# A minibinder against the sheet face of an ester cyclase

The binder covers one face of a β-sheet on an ester cyclase from Pseudomonadota, along with the sheet's edge strand, nearby loops and a little helical surface. Aliphatic and aromatic side chains make up much of this face, with charged groups around them.

Target sequence: MPTLQDVYLACLDCLNRQAFDELGTFVDDTVEHNGRPFGLSGYRDMLVNDFADIPDLRFEADILVSDANRIAARLSFDCTPKAAFMGLPVNGRKVQFCEHVFYEFGHNKIRRVWSVIDKAAIEHPLG

The starting design is a 65-residue minibinder with a short strand that pairs with the sheet's edge and two helices that lie across its face.

Starting sequence: MPEYVDLAGISSLSSEQRKYLREFFEEMKESFKEQFEEEAKKSEESRKALEAFEKVADEFLELLS

All structures and binding effects here, however plausible, are computed predictions and have not been measured. Each variant is made from the baseline, the best design so far, and its mutations are dropped unless it becomes the new baseline. Mutated residues always belong to the binder, and the residues they touch belong to the target.

## The sheet face and edge strand

The first variant is p.Phe25Leu + p.Phe32Leu + p.Glu45Gln + p.Val56Phe. In the binder's first helix, Phe25 rests on target Val65 and Ala72, and Phe32 on His100, Trp114, Ser115 and Val116. In the second, Glu45 meets target Arg36, and Val56 meets Arg70 and Phe102. After these mutations, the binder is predicted to hold the target far more loosely than the baseline does. No reliable pose emerges. Shrinking two aromatic side chains may hollow out the interface, but no single mutation can be blamed.

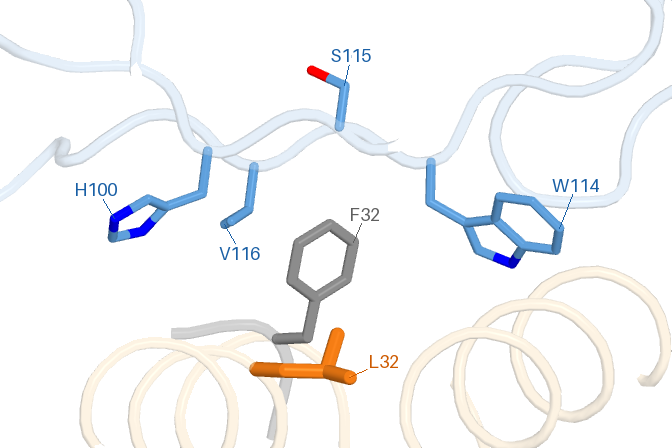
Binder p.Phe32Leu, overlaid on the baseline pose, with the old side chain gray, the new one orange and target His100, Trp114, Ser115 and Val116 blue. In every panel, a dashed line is a polar contact in that particular model; the description keeps to bonds found in a majority of the models.

In p.Val5Met + p.Glu27Thr, the original Val5 hydrogen-bonds through its backbone to target Gln5, Leu64 and Ser66, while Glu27 grazes Arg74 and His100. Note on this pair: predicted binding goes down. Met5 keeps the backbone bonds, Thr27 grazes only His100, and binder Ser31 loses its hydrogen bond to that histidine. These small changes do not clearly explain the decline.

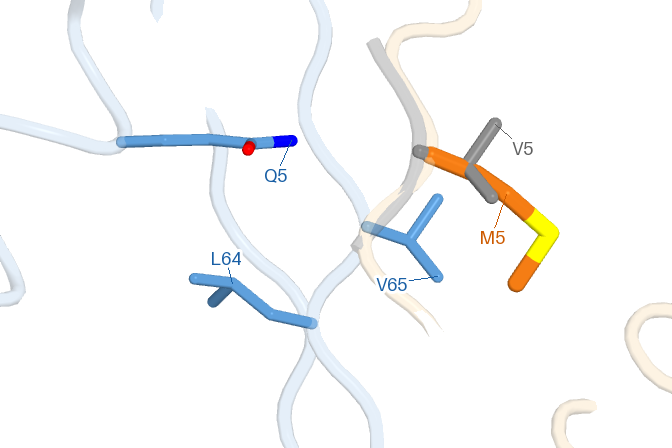
Binder p.Val5Met beside target Gln5, Leu64 and Val65.

The mutation p.Met28Leu replaces a first-helix methionine lying against target Ala72, His100, Val101 and Phe102. When it is applied, binding is expected to weaken greatly. Leu28 reaches only His100, and binder Ser31 loses its hydrogen bond there. Leucine's branched side chain may fit poorly in a space that flexible methionine can adapt to.

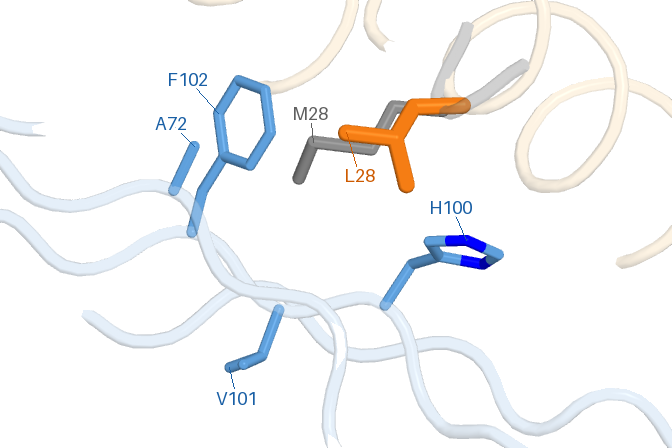
Binder p.Met28Leu with target Ala72, His100, Val101 and Phe102.

The variant p.Phe24Glu + p.Phe32His changes two first-helix rings. Phe24 covers target Ile63, Val65, Ala72, Ala73 and Arg74, and Phe32 covers His100 and Trp114 through Val116. The predicted effect on binding, judged against the baseline, is a reduction. Glu24 keeps Ile63 and forms a salt bridge with Arg74 and a hydrogen bond to His100. His32 bonds to Asn34 and still touches Trp114 and Val116. The new polar bonds probably fail to repay the lost nonpolar packing.

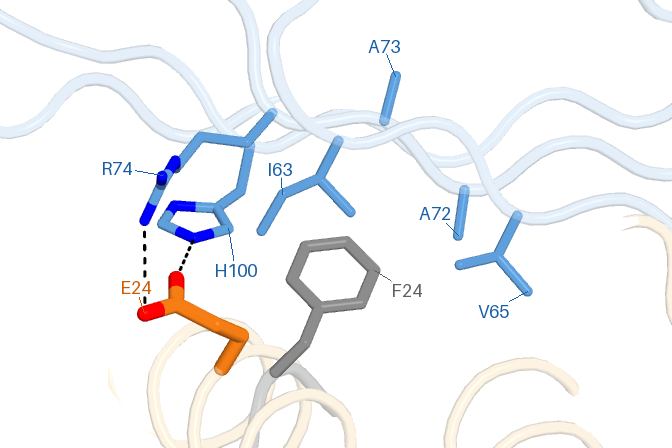
Binder p.Phe24Glu among target Ile63, Val65, Ala72, Arg74 and His100.

Next is p.Val5Pro + p.Phe32Tyr + p.Ala52Gly + p.Phe60Trp. Val5 pairs with the target's edge strand, Phe32 and Ala52 both touch Trp114, and second-helix Phe60 meets Asp67, Arg70 and Phe102. Predicted call: this set sharply reduces binding. Pro5 loses steady contact, and binder Glu3 loses its backbone bonds to target Asp62 and Leu64. Tyr32 keeps Trp114 and Val116, Gly52 hardly reaches Trp114, and Trp60 lies on Val65 through Asp67 and on Arg70. Proline has no backbone NH to donate and plausibly breaks the strand pairing, though the other mutations may contribute.

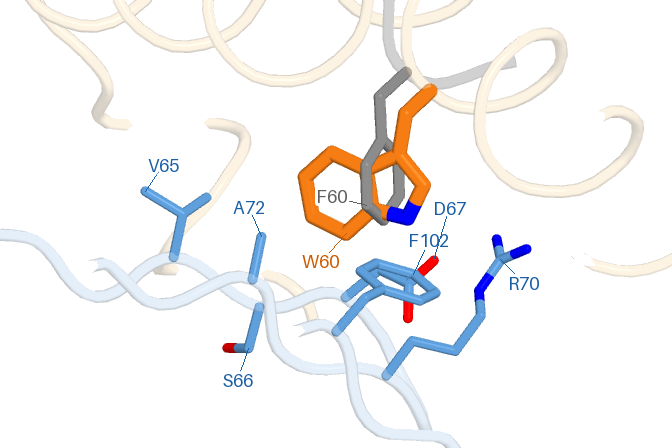
Binder p.Phe60Trp near target Val65, Ser66, Asp67, Arg70 and Phe102.

On the binder's strand, p.Tyr4Trp replaces a tyrosine that sits against target Leu9, Ala61 and Leu64 and hydrogen-bonds to the Ala61 backbone. Put simply, the mutation is predicted to make the binder stick much less tightly. Trp4 keeps Leu9 and Leu64 but loses both interactions with Ala61. This suggests that the site suits tyrosine's size and hydroxyl group.

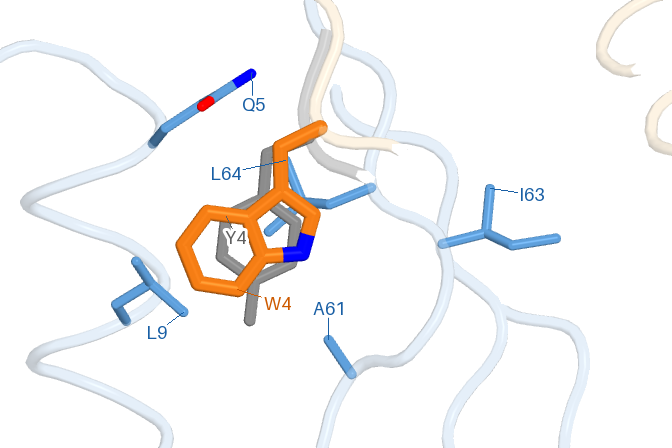
Binder p.Tyr4Trp with target Gln5, Leu9, Ala61 and Leu64.

The variant p.Val5Arg + p.Leu7Ile alters strand residue Val5 and loop residue Leu7. Both make backbone bonds with target Ser66, and Leu7 also leans on Val65. After these mutations, the modelled hold on the target is far looser than the baseline's. Neither new residue keeps steady contact, binder Glu3 comes unpaired, and binder Tyr4 leaves target Leu9. The strand appears to peel away, which a new salt bridge from binder Glu39 to target Arg36 does not seem to offset.

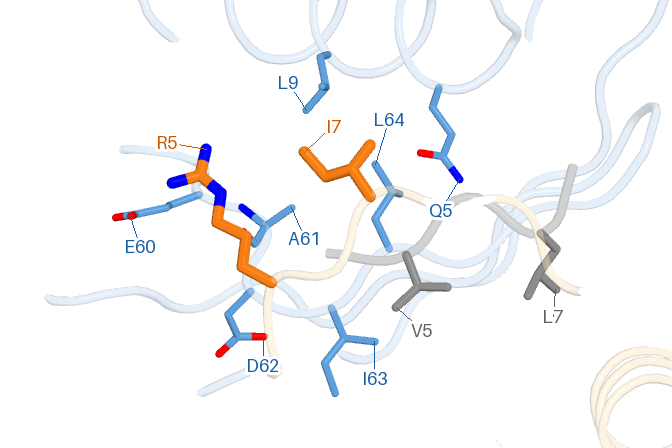
Binder p.Val5Arg + p.Leu7Ile, with the old binder overlaid on the new pose, beside target Gln5, Leu9 and Glu60 through Leu64.

## The helices over target His100, Trp114 and Val116

With p.Met28Ala, the methionine touching target Ala72, His100, Val101 and Phe102 is cut back to a methyl side chain. Note on this mutation: predicted binding goes up by a wide margin, and the variant becomes the baseline. Ala28 touches His100 and Phe102. Binder Tyr20 gains a hydrogen bond to target Arg74, binder Leu21 reaches Val65, and binder Phe24 trades Val65 for His100. A small residue probably lets the helix settle better onto the sheet, outweighing the loss of binder Ser31's bond to His100 and binder Val56's contact with Arg70.

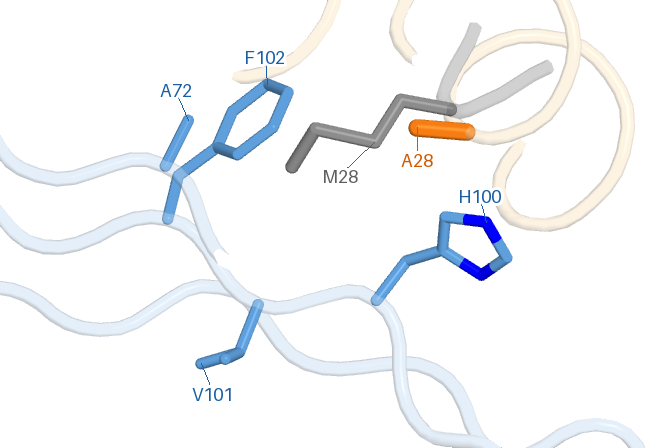
Binder p.Met28Ala with target Ala72, His100, Val101 and Phe102.

In the second helix, p.Ala52Ile enlarges a residue resting on target Trp114. When it is applied, the predicted hold on the target weakens. Ile52 still touches Trp114, but binder Val56 no longer does. The branched side chain may crowd the tryptophan, at a cost that gains elsewhere, including a salt bridge from binder Glu27 to target Arg74, do not cover.

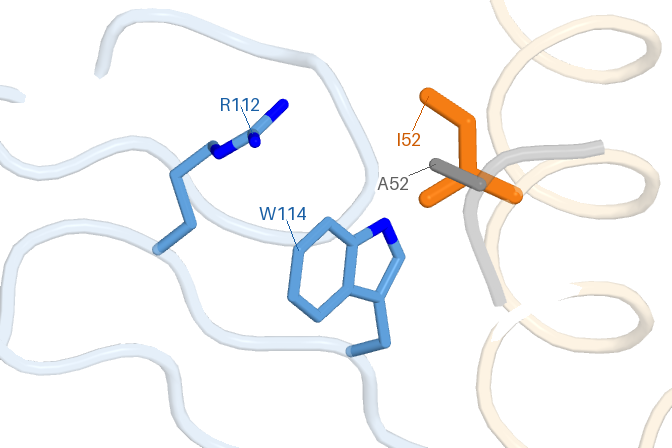
Binder p.Ala52Ile beside target Arg112 and Trp114.

In p.Glu26Arg + p.Gln35Arg, both on the first helix, Glu26 has no lasting target contact and Gln35 lies against Val116. The computed effect on binding, judged against the baseline, is an improvement, so this becomes the new baseline. Arg26 stays out of contact and Arg35 keeps Val116, while binder Phe36 picks up target Asn34 and binder Val56 regains Arg70. The contacts offer no clear cause. Added positive charge may help, since both proteins are acidic overall, but neither mutation is tested alone.

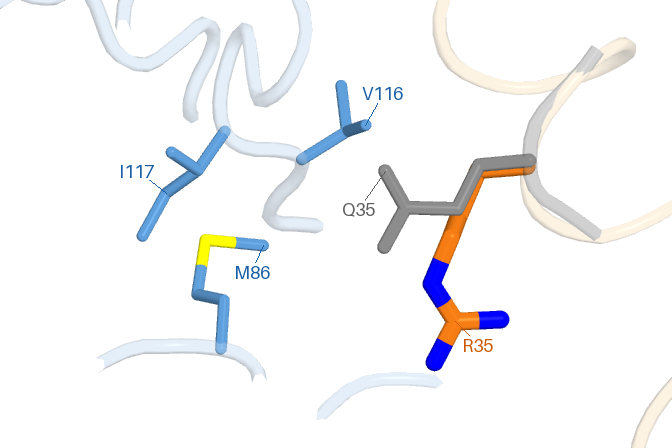
Binder p.Gln35Arg near target Met86, Val116 and Ile117.

## The patch around target Val65 and Ala72

The variant p.Phe24Leu + p.Val56Leu + p.Glu59Tyr + p.Phe60Asp spans both helices. Phe24 now covers target Ile63, Ala72 through Arg74, and His100. Val56 touches Arg70, Phe102 and Trp114, Glu59 forms a salt bridge with Arg70, and Phe60 meets Val65, Asp67 and Arg70. Predicted call: the combination greatly reduces binding. The binder cannot be placed with confidence. Losing two rings and putting a carboxylate near target Asp67 are both plausible causes.

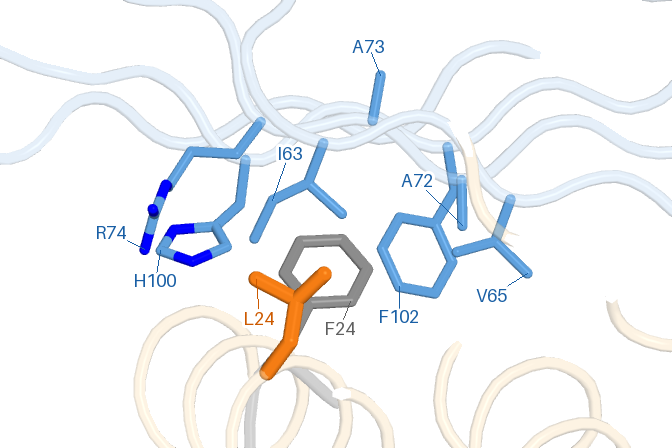
Binder p.Phe24Leu, overlaid on the baseline pose, with target Ile63, Ala72, Arg74 and His100.

The pair p.Phe24Arg + p.Phe60Leu replaces just those rings, one over target Ile63 and Ala72, the other over Val65, Asp67 and Arg70. Put simply, this binder is expected to stick far less tightly. Its pose is too uncertain to assign contacts. Arg24 would bring positive charge close to target Arg74, and Leu60 would offer less packing surface, so either could be costly.

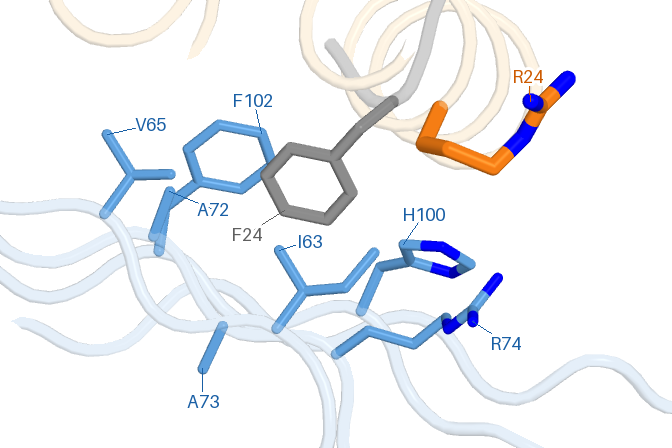
Binder p.Phe24Arg with target Ile63, Val65, Ala72, Arg74 and His100.

In p.Phe24Leu + p.Leu63Met, the same Phe24 changes along with binder Leu63, which only brushes target Asp67 from the end of the second helix. After these mutations, the binder is predicted to hold on far more loosely than the baseline does. Again there is no dependable pose. Because binder position 63 is peripheral, loss of the flat ring at 24 is the likelier cause, though it is not isolated.

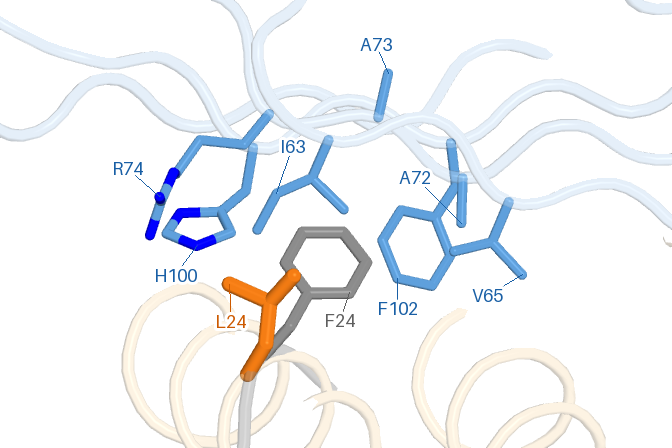
Binder p.Phe24Leu, superposed on the baseline pose, among target Ile63, Val65, Ala72, Arg74 and Phe102.

The variant p.Glu45Gln + p.Phe60Ala acts near both ends of the second helix. Glu45 lies against target Gly35 and Arg36, and Phe60 against Val65, Asp67 and Arg70. Note on this pair: computed binding goes down steeply. Neither new residue holds a contact, the binder shifts, and its Tyr4 and Asp6 lose their hydrogen bonds to target Ala61 and Ser66, respectively. Phe60 may brace the whole arrangement, although the change at 45 could share responsibility.

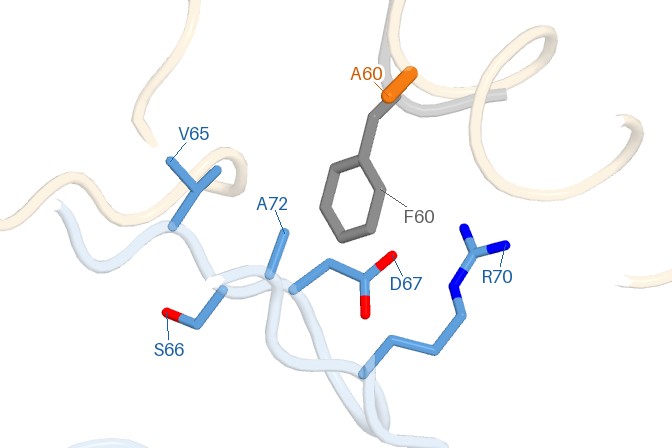
Binder p.Phe60Ala near target Val65, Ser66, Asp67 and Arg70.

With p.Leu7Trp + p.Leu63Asn, two leucines are replaced. Leu7 touches target Val65 and pairs with the Ser66 backbone, while Leu63 skims Asp67. When the pair is applied, binding is expected to weaken markedly. Trp7 keeps both interactions and adds Asp67, and Asn63 makes no steady contact. Binder Asp6, Ala8 and Leu21 lose target Ser66, Asp67 and Val65, respectively, which suggests that the bulky indole displaces its neighbours.

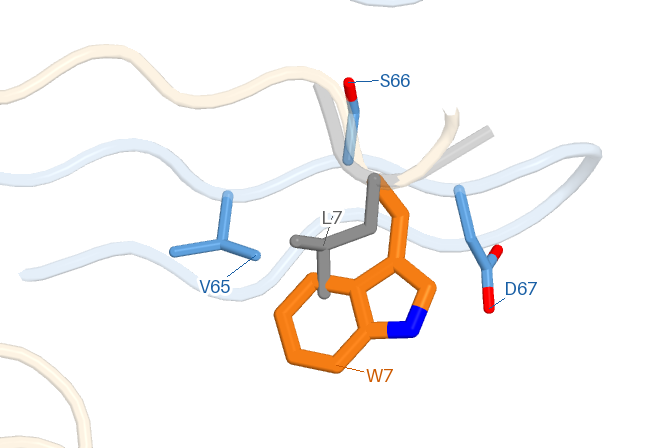
Binder p.Leu7Trp beside target Val65, Ser66 and Asp67.

## Target Phe102, Arg70 and the rim

Next is p.Pro2Lys + p.Glu27Thr + p.Phe53Ile + p.Val56Phe. Pro2 lightly touches target Ala61 and Asp62, and Glu27 grazes Arg74 and His100. Phe53 and Val56 both lie on Phe102 and Trp114, with Val56 also meeting Arg70. The predicted effect on binding is an improvement, and the variant becomes the baseline. Lys2 rests on target Glu60, Thr27 grazes His100, and Ile53 keeps both aromatic partners. Phe56 adds Ala72 and Tyr103 to the valine's contacts. Binder Phe32 trades target Asn34 for His100 and Phe102, while binder Ala49 loses a backbone bond to Trp114. A smaller residue at 53 may make room for the ring one turn away. Both p.Glu27Thr and p.Val56Phe also occur in earlier variants that fare worse, so the credit belongs to the set.

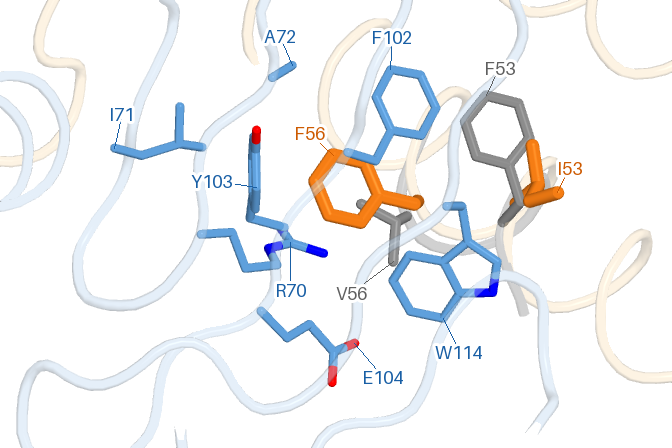
Binder p.Phe53Ile + p.Val56Phe with target Arg70, Ala72, Phe102, Tyr103 and Trp114.

On the binder's strand, p.Asp6Phe replaces an aspartate that hydrogen-bonds to target Ser66. Put simply, it makes the modelled binder stick less tightly. Phe6 only skims Gln5 and Ser66, and binder Ala8 loses target Asp67. The ring apparently finds no pocket to make up for the missing bond.

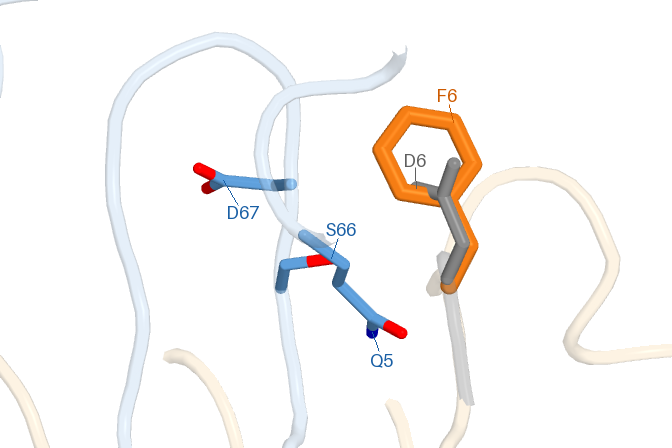
Binder p.Asp6Phe beside target Gln5, Ser66 and Asp67.

In the second helix, p.Glu59His replaces the glutamate that forms a salt bridge with target Arg70. After this mutation, the binder is predicted to hold on about as tightly as the baseline, which stays in place. His59 hydrogen-bonds to Asp67 and Arg70 and lies against the arginine, and binder Phe56 gains target Ile71. These contacts seem to compensate for the salt bridge.

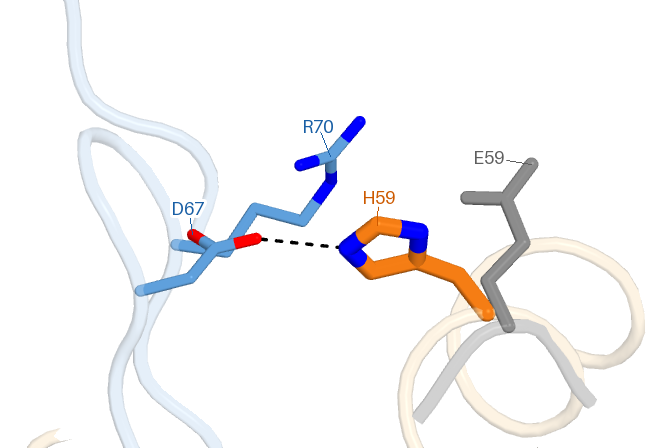
Binder p.Glu59His with target Asp67 and Arg70.

## The whole interface

The best design carries p.Pro2Lys + p.Glu26Arg + p.Glu27Thr + p.Met28Ala + p.Gln35Arg + p.Phe53Ile + p.Val56Phe. Its interface is modelled with confidence, and its predicted binding is far better than the starting design's.

Final sequence: MKEYVDLAGISSLSSEQRKYLREFFRTAKESFKERFEEEAKKSEESRKALEAIEKFADEFLELLS

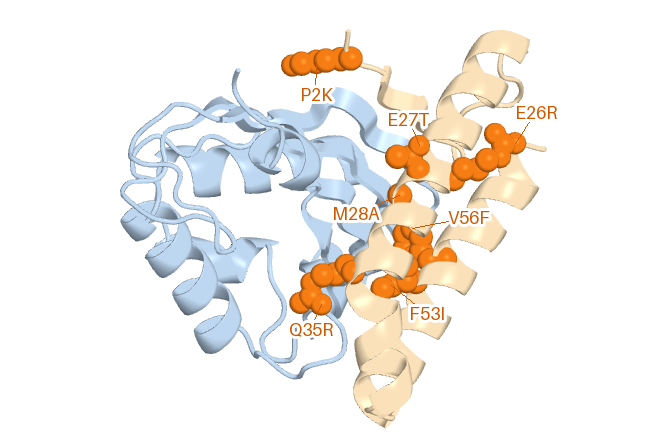
The final complex, with the target pale blue, the binder pale orange and side chains that differ from the start as orange spheres.

Along the target's edge strand, the predictions favor intact backbone pairing through binder positions 3, 5 and 7, with tyrosine at 4 and a hydrogen-bonding aspartate at 6. Valine at 5 and leucine at 7 are the safest choices, although their replacements are tested only in combinations.

On the sheet face, they favor phenylalanine at binder positions 24, 25, 32 and 60, covering the target surface from Ile63 and Val65 across to Trp114 and Val116. That evidence also comes from combined mutations. The clearest single gain is alanine at binder position 28, opposite target His100 and Phe102, and alanine also suits position 52, against target Trp114. Binder Ile53 and Phe56 are favored as part of a larger set, and Arg26 and Arg35 as a pair. Position 59 accepts either glutamate or histidine as a polar partner for target Arg70.

The predictions argue against proline in the binder's strand, bulkier rings at 4, 6 or 7, branched side chains at 28 or 52, and smaller or charged replacements for the rings at 24 and 60.